The target is Lipocalin-like domain-containing protein.

Target sequence: MKHTLLPVILPFALLLSCTSATTTNTTTAVPITGTWQLVSGTTIAKGDSTTTDYTKGSRMIKIINDSHFAFLKHDLNSPKDSSNHFDAGGGSYTLTGNAYTEHLDYYADRNWEGKTFDFTVTISNDTLIQRGMEKVEGAGIDREIIERYVRVK

Starting minibinder: AIPGNITPPEVIDFIRRLIRRIRRSRRRGSRSNGSDDEEEIEKLLEQVINAARHSGMTFEQLIKLMMKLA

Backbone model:
């Protein structure tokens, strides 16, 4: 009776401890990897906000792999022999939970290139929302932005 | 950060900053040192031009907008 109770209780307690420890070690990062199309953006400055539909006249995608992001934007319906307003850039990022920090390591405008931007990211119904402050003193930018993307299959 | 996502209302704000700075310089007159004024006005003008370019605005569209706001 004394010998049977002690061995059974001890192994059972260790199994429960292992399961609990395994569950608590899971880091929950927002699954931002993939190809995303920009749908809309909201700019907030001095208490005023403006929302833009980014599906009219242009298209932008953002590609996020495990370590880097890149974006491509061009005009739609531009004639073959006319100017196309093209924009592209990218860099590395870190992600901790919903805290997304990107480094714009590659961009044509030197006021923006090399800057770091901190955002909060969320995903709901295949919609990625990226929100945060942008301050670029050389460019005179000081704003909050909210960008809304849909996943490209 | 997507610099190509600067909006037309933001370009207008840059133009208004520039106009306001020019008007402030003229109210102070010629009795002050003008080199600080000229440097700051040049910086603001460069910001207007860059913002308009990122917004996809043509040079003609920018000039028409500046004349309208002046």
């Amino acid at each position: 009776m004394k010998h049977t109770l002690l061995p059974v209780i001890l192994p059972f307690a260790l199994l429960l401890s292992c399961t609990s420890a395994t569950t608590t070690n899971t880091t929950t990062a927002v699954p931002i990897t993939g190809t995303w199309q920009l749908v809309s953006g909201t700019t907030i400055a001095k208490g005023d906000s403006t929302t833009t539909d980014y599906t009219k006249g242009s298209r932008m995608i953002k590609i996020i792999n495990d370590s880097h992001f890149a974006f491509l934007k061009h005009d739609l319906n531009s004639p073959k022999d006319s100017s196309n307003h093209f924009d592209a850039g990218g860099g590395s990022y870190t992600l901790t939970g919903n805290a997304y920090t990107e480094h714009l390591d590659y961009y044509a405008d030197r006021n923006w290139e090399g800057k770091t931007f901190d955002f909060t990211v969320t995903i709901s119904n295949d919609t990625l929302i990226q929100r945060g402050m942008e301050k670029v003193e050389g460019a005179g930018i000081d704003r909050e932005i909210i960008e809304r993307y849909v996943r490209v299959k | 950060a997507i610099p190509g996502n600067i909006t037309p209302p933001e370009v207008i704000d840059f133009i208004r900053r520039l106009i306001r700075r020019i008007r402030r310089s003229r109210r102070r007159g010629s009795r002050s040192n003008g080199s600080d004024d000229e440097e700051e006005i040049e910086k603001l003008l460069e910001q207007v031009i860059n913002a308009a370019r990122h917004s996809g605005m043509t040079f003609e569209q920018l000039i028409k907008l500046m004349m309208k706001l002046a």

All structures and binding effects described here are computed predictions rather than measurements.

## Variant 1: A1S/I6V

The binder's A1 rests on target W112 and F117, with a backbone hydrogen bond to E102, while its I6 packs against target I141. When you put A1S/I6V into the binder, predicted affinity falls sharply. No reliable pose emerges to show which mutation is responsible, and the starting design remains the incumbent.

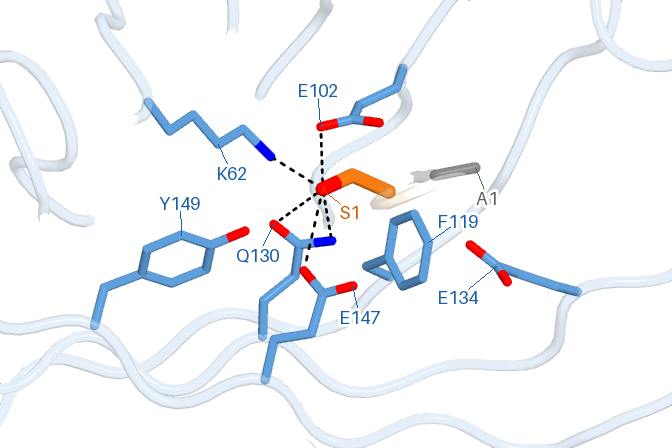
A1S near target E102, F119 and E134, with the old side chain gray, the new one orange and target residues blue. Only one of the repeated predictions is pictured each time, with dashes for its possible hydrogen bonds; the text counts only contacts that most of the models share.

## Variant 2: N5D/F14Q

Binder N5 lies against target Y54 and hydrogen-bonds to K73; F14, on the binder's first helix, covers target A139, G140 and I141. In the presence of N5D/F14Q, modelled binding appears greatly diminished. The binder cannot be placed with confidence, so a cost from the added charge or the lost ring is only a guess.

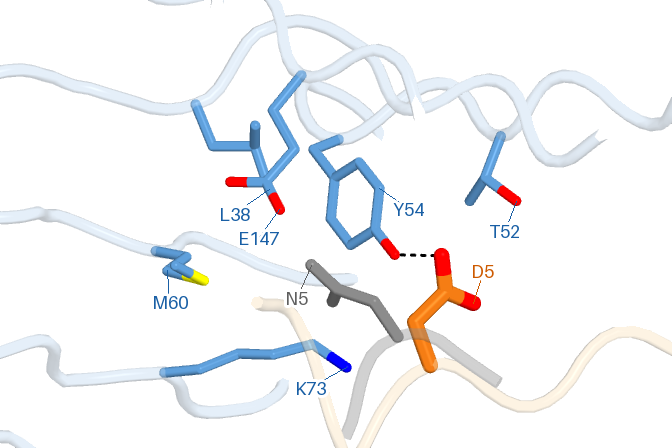
N5D with target T52, Y54 and K73.

## Variant 3: F14M/G56R

Binder F14 changes again, now with loop residue G56, which only grazes target H85. With F14M/G56R introduced, computed affinity holds about steady, and the incumbent stays. M14 keeps only target G140, while R56 leans on target H85 and forms a salt bridge with D75. The binder's N-terminus also rearranges, with I2 leaving target M60 and F71 for L38. Gains and losses may simply cancel.

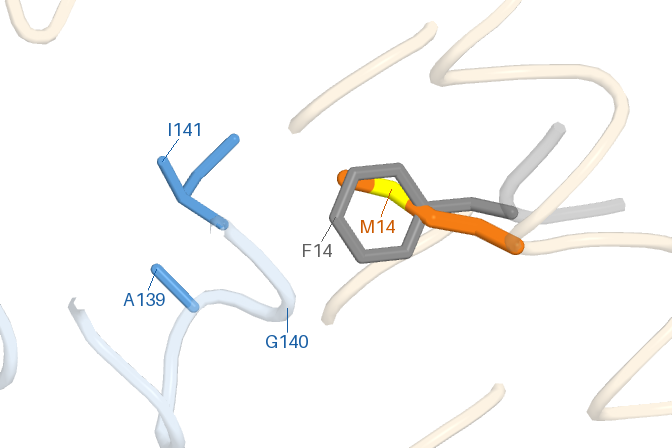
F14M beside target A139, G140 and I141.

## Variant 4: I6F/F14Q

Binder I6 and F14 both contact target I141. When you put I6F/F14Q into the binder, expected affinity drops steeply. There is no trustworthy pose, but altering both nonpolar partners of that isoleucine could plausibly unsettle the packing around it.

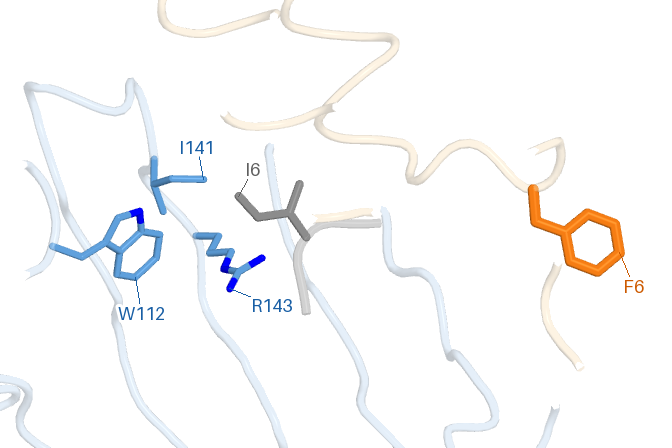
I6F laid onto the earlier pose, near target W112, I141 and R143.

## Variant 5: E10L/H54F

Binder E10 touches target T43 and forms a salt bridge with R143. H54, on the binder's second helix, packs against and hydrogen-bonds to target Y107 and D109. In the presence of E10L/H54F, predicted binding appears much weaker. The pose is uncertain, though neither new side chain can supply those polar interactions, which is a likely cost.

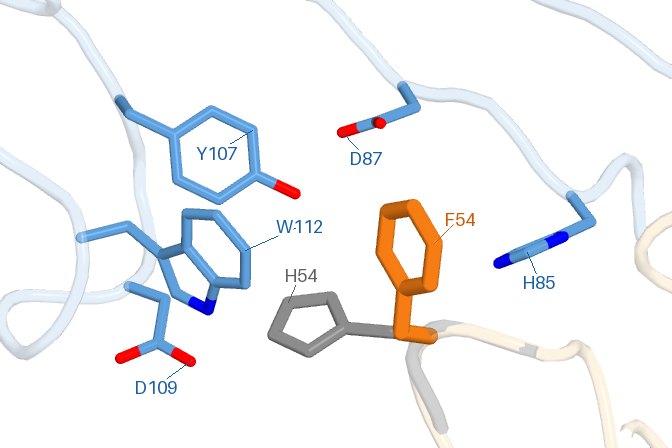
H54F laid onto the earlier pose, near target H85, Y107 and D109.

## Variant 6: F14E/Q47H

Binder F14 and Q47 meet target A139 from different helices. With F14E/Q47H introduced, computed affinity falls a long way. No convincing complex forms; I suspect a carboxylate is poorly suited to this small nonpolar patch, but the histidine may contribute too.

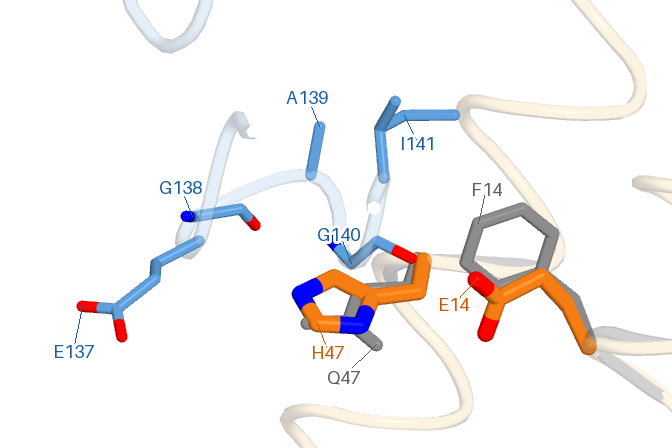
F14E/Q47H laid onto the earlier pose, beside target E137 through I141.

## Variant 7: G4S/T7A

The backbone of binder G4 hydrogen-bonds to target K73 and D87, while binder T7 brushes target T43, T52 and Y54. When you put G4S/T7A into the binder, predicted affinity falls heavily. The placement is unreliable. Glycine may allow a backbone shape or close approach that serine cannot, although its role is not isolated here.

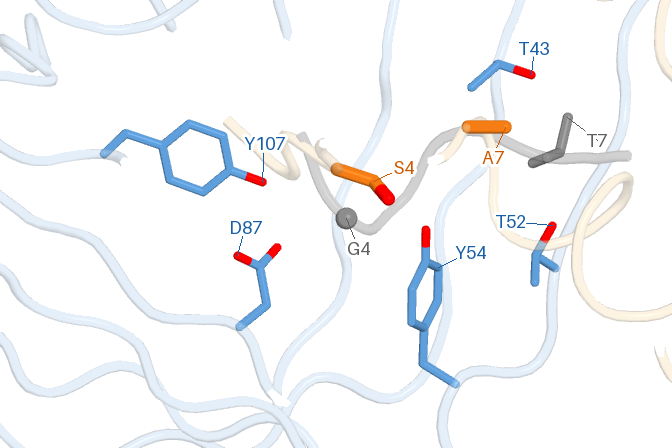
G4S/T7A among target T43, T52, Y54, D87 and Y107.

## Variant 8: F14L/S55A

Leucine replaces the binder's F14 over target A139 to I141, and alanine replaces its S55, which scarcely reaches target H85. In the presence of F14L/S55A, modelled binding appears severely reduced. Without a dependable pose, contacts cannot explain why such mild substitutions cost so much.

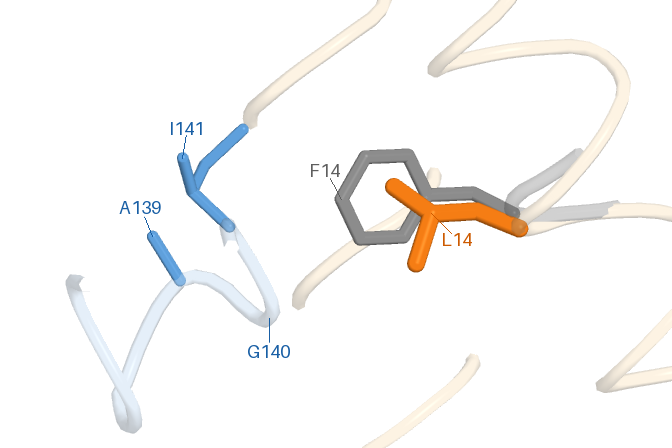
F14L laid onto the earlier pose, beside target A139, G140 and I141.

## Variant 9: F14Q/N50S

Binder F14 is now paired with N50, which lightly touches target N111. With F14Q/N50S introduced, expected affinity falls. Q14 hydrogen-bonds to the backbone of target A139, and S50 to target D109, but the ring's packing is gone and the binder's first three residues lose contacts with target W112, F71 and L104. The new bonds apparently do not make up for that. Since F14Q can retain a pose, its partners in variants 2 and 4 may have added to those larger losses.

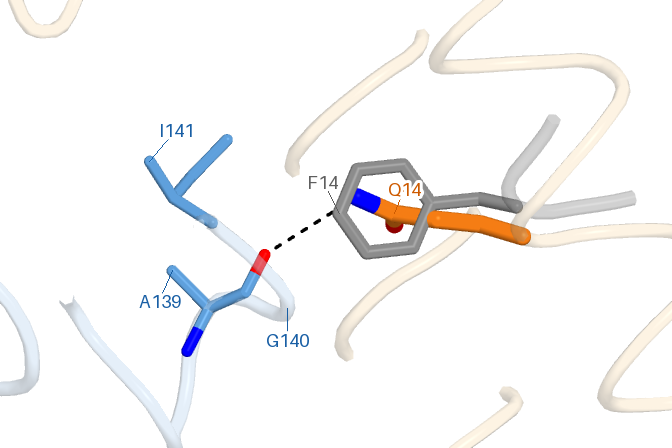
F14Q with target A139, G140 and I141.

## Variant 10: R17W/R53V

Binder R17 hydrogen-bonds to the backbone of target G140. Binder R53 forms a salt bridge with target D109 and a backbone hydrogen bond to H85. When you put R17W/R53V into the binder, computed affinity drops sharply. The binding mode is unresolved; lost polar contacts and added hydrophobic surface are both possible causes.

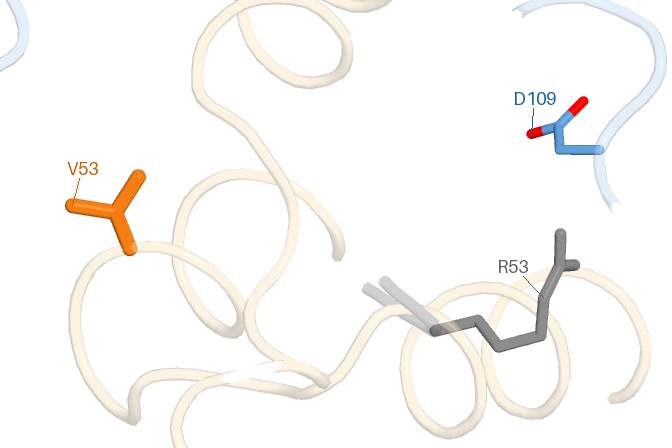
R53V laid onto the earlier pose, near target D109.

## Variant 11: I2N/R20E

Binder I2 sits against target M60 and F71, and binder R20 is close to the like charge of target K46. In the presence of I2N/R20E, predicted binding appears enhanced, and this becomes the incumbent.

N2 still touches target M60, adds side-chain hydrogen bonds to E147 and Y149, and bonds through its backbone to E134 and R143. The backbone of binder N5 switches from target Y54 to R143, and binder R53 loses its salt bridge. E20 makes no lasting contact. Asparagine probably satisfies polar groups that isoleucine could not, while removing the arginine may relieve repulsion, but the credit cannot be divided.

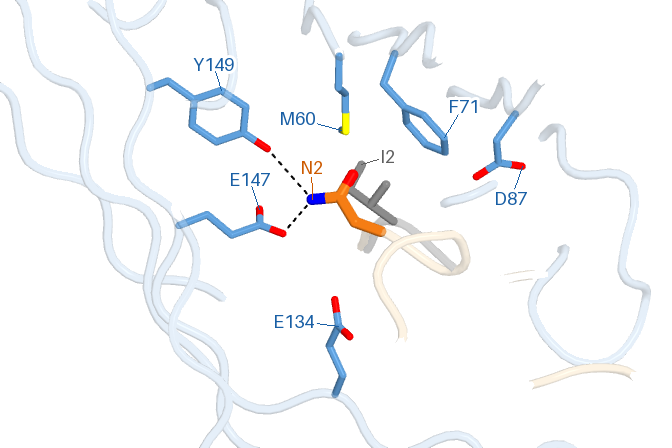
I2N among target M60, F71, E134, E147 and Y149.

## Variant 12: I6V/P8V

In the new incumbent, binder I6 only skims target I141 and R143, and binder P8 has no persistent target contact. With I6V/P8V introduced, modelled affinity rises, so both mutations join I2N/R20E in the incumbent. Neither valine gains a contact. Elsewhere, binder N50 picks up a hydrogen bond to target D109, and binder R17 loses its bond to target G140. The contacts do not really explain the gain; perhaps the junction of loop and first helix settles differently.

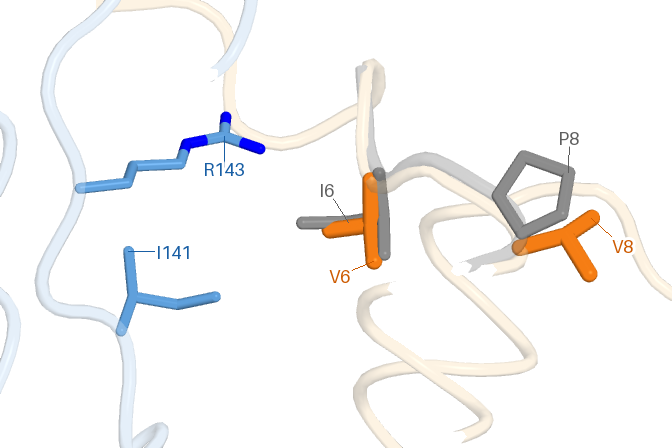
I6V/P8V with target I141 and R143.

## Variant 13: N33S/G56R

Both positions lie in binder loops, N33 without a steady target partner and G56 just reaching target H85. When you put N33S/G56R into the binder, predicted affinity falls steeply. No credible pose remains to explain it, so the arginine's salt bridge in variant 3 cannot be assumed to carry over.

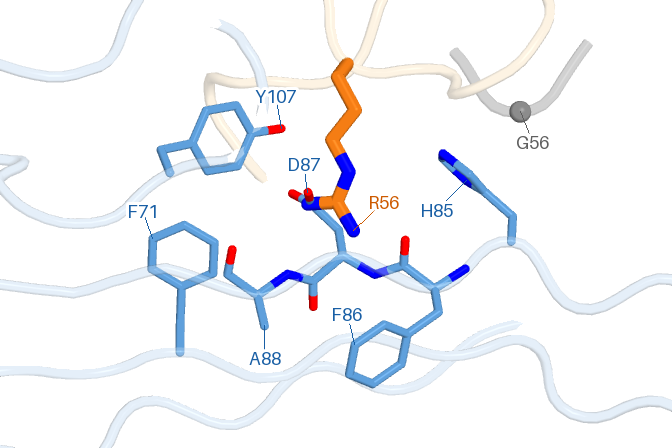
G56R laid onto the earlier pose, near target H85, F86 and D87.

## Variant 14: A1S/F14M

Binder A1 still rests on target W112 and F117, and binder F14 now covers target G140 and I141. In the presence of A1S/F14M, computed binding appears diminished. S1 adds a side-chain hydrogen bond to target E102 but leaves W112, while M14 keeps both of the ring's partners. Binder Q47 gains a bond to the backbone of target E137, but binder N2 and N50 lose theirs to target Y149 and D109. The new bonds may come at the expense of the surrounding fit.

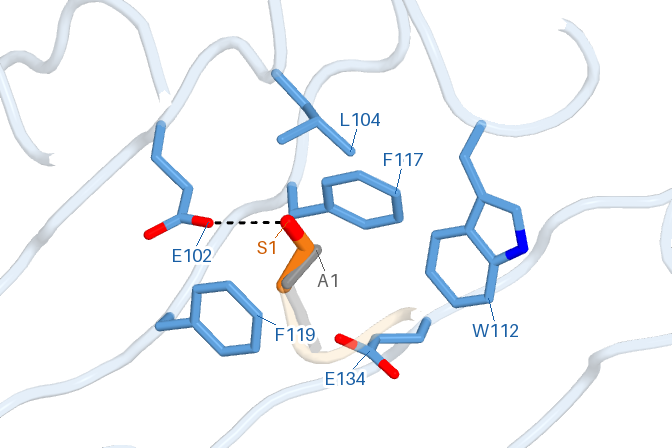
A1S with target E102, W112 and F117.

## Variant 15: A1S/G56R

Serine again replaces binder A1 at target W112 and F117, this time with arginine for binder G56 beside target H85. With A1S/G56R introduced, expected affinity drops far below the incumbent's. The pose is too uncertain to interpret. Every variant carrying A1S has lost ground, which hints against it without isolating it.

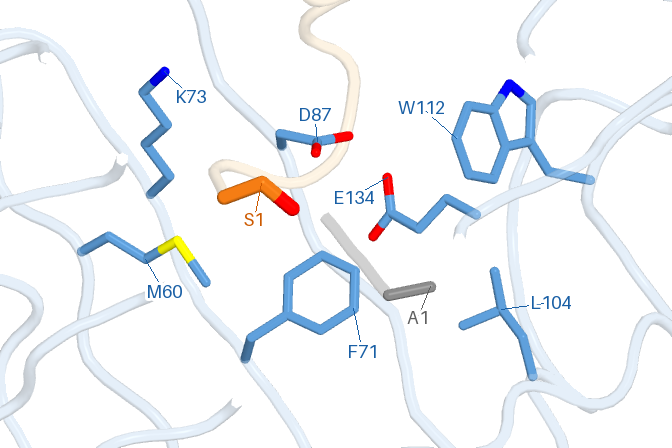
A1S laid onto the earlier pose, near target L104, W112 and E134.

## Variant 16: E10W/F14T

On the binder's first helix, E10 pairs with target R143, a turn away from where F14 meets target G140 and I141. When you put E10W/F14T into the binder, modelled affinity falls sharply. W10 takes over packing against those two residues and hydrogen-bonds to the glycine's backbone, while T14 has no stable contact. The salt bridge is gone, binder N2 loses its bond to target Y149, and binder N5 lifts off target Y54. An aromatic ring in this new place apparently cannot compensate.

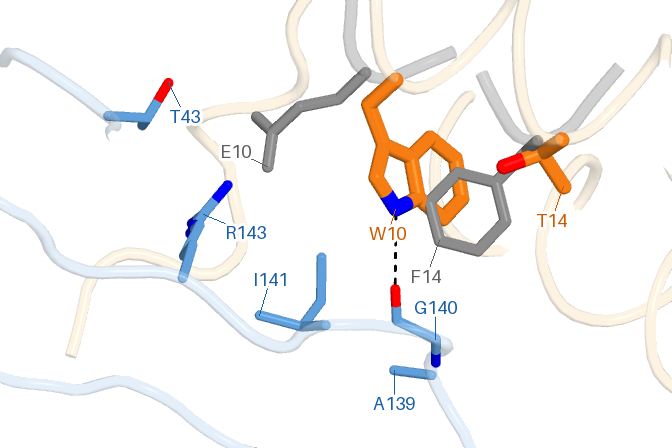
E10W/F14T with target T43, G140, I141 and R143.

## Variant 17: A1M/N5R

Binder A1 bonds through its backbone to target E102, and binder N5 through its side chain to target K73. In the presence of A1M/N5R, predicted binding appears greatly weakened. Both bonds disappear. M1 reaches target F119 and E134 and bonds to Q130, while R5 stays on target Y54. Binder N2 loses both backbone bonds, and binder P3 leaves target Y107. The longer side chains probably displace the loop, and arginine is an unlikely partner for the target's lysine.

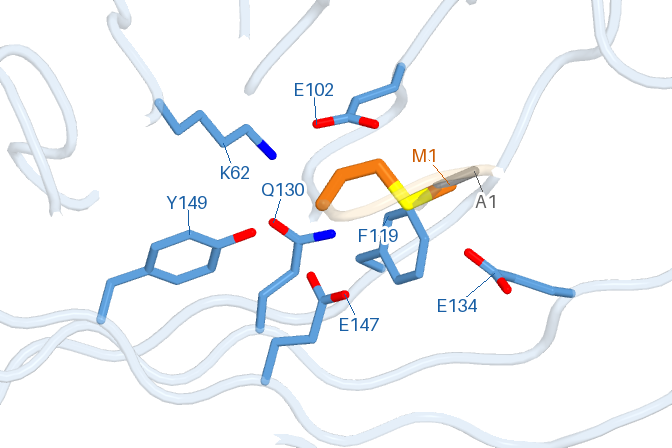
A1M with the old binder laid onto the new pose, near target E102, F119, Q130 and E134.

## Variant 18: F14V/Q47R

Binder F14 covers target G140 and I141, and binder Q47 touches target A139. With F14V/Q47R introduced, computed affinity falls heavily. R47 lies along target A139 and G140 and bonds to the backbone of E137, but V14 loses steady contact. Valine is probably too short, as threonine seemed to be, and the arginine's contacts do not rescue it.

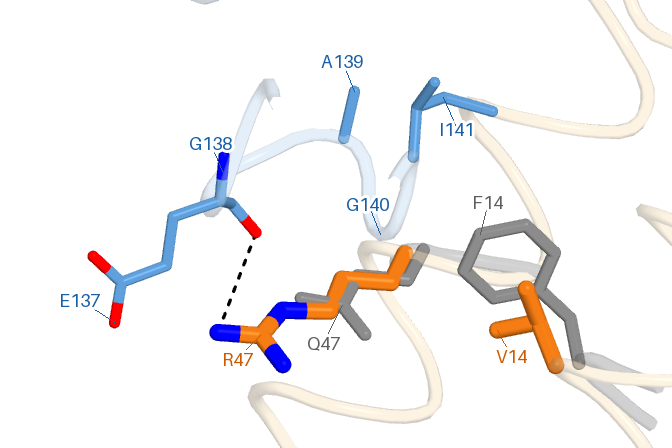
F14V/Q47R beside target E137 through I141.

## What the predictions favor

The best design is variant 12, carrying I2N/I6V/P8V/R20E. It is predicted to bind far better than the start, with a confidently modelled interface.

Final sequence: ANPGNVTVPEVIDFIRRLIERIRRSRRRGSRSNGSDDEEEIEKLLEQVINAARHSGMTFEQLIKLMMKLA

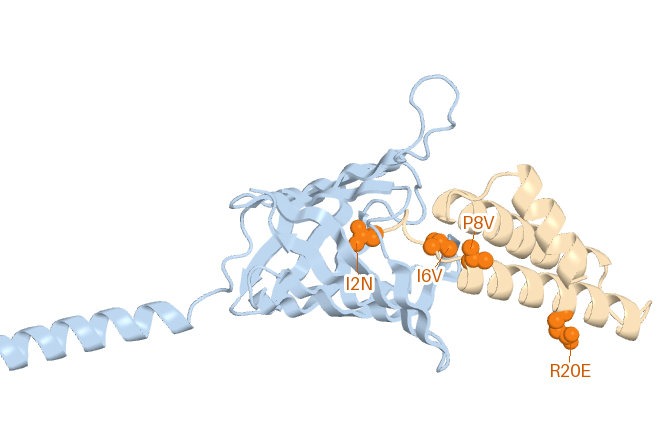
The final complex, with the target pale blue, the binder pale orange and side chains that differ from the start as orange spheres.

The predictions favor a closely fitted N-terminal loop on the binder. That means a small A1 against target W112 and F117, a polar N2 bonding to target E147 and Y149, and P3 among target F71, L104, Y107 and W112. Binder G4 offers its backbone to target K73 and D87, and the neutral amide of binder N5 suits target Y54 and K73.

On the binder's helices, they favor an acidic E10 opposite target R143, an aromatic F14 over target G140 and I141, and Q47 against target A139. Hydrogen-bonding side chains at binder N50 and H54 serve target D109, with the histidine also engaging Y107. Valines at binder positions 6 and 8 and removal of the positive charge at 20 accompany the gains without making new contacts themselves.

The changes to avoid appear to be bulk in place of binder A1 or N5, short or polar replacements for its F14, and hydrophobic swaps at its E10 or H54. Because every mutation came paired with another, these preferences remain inferences.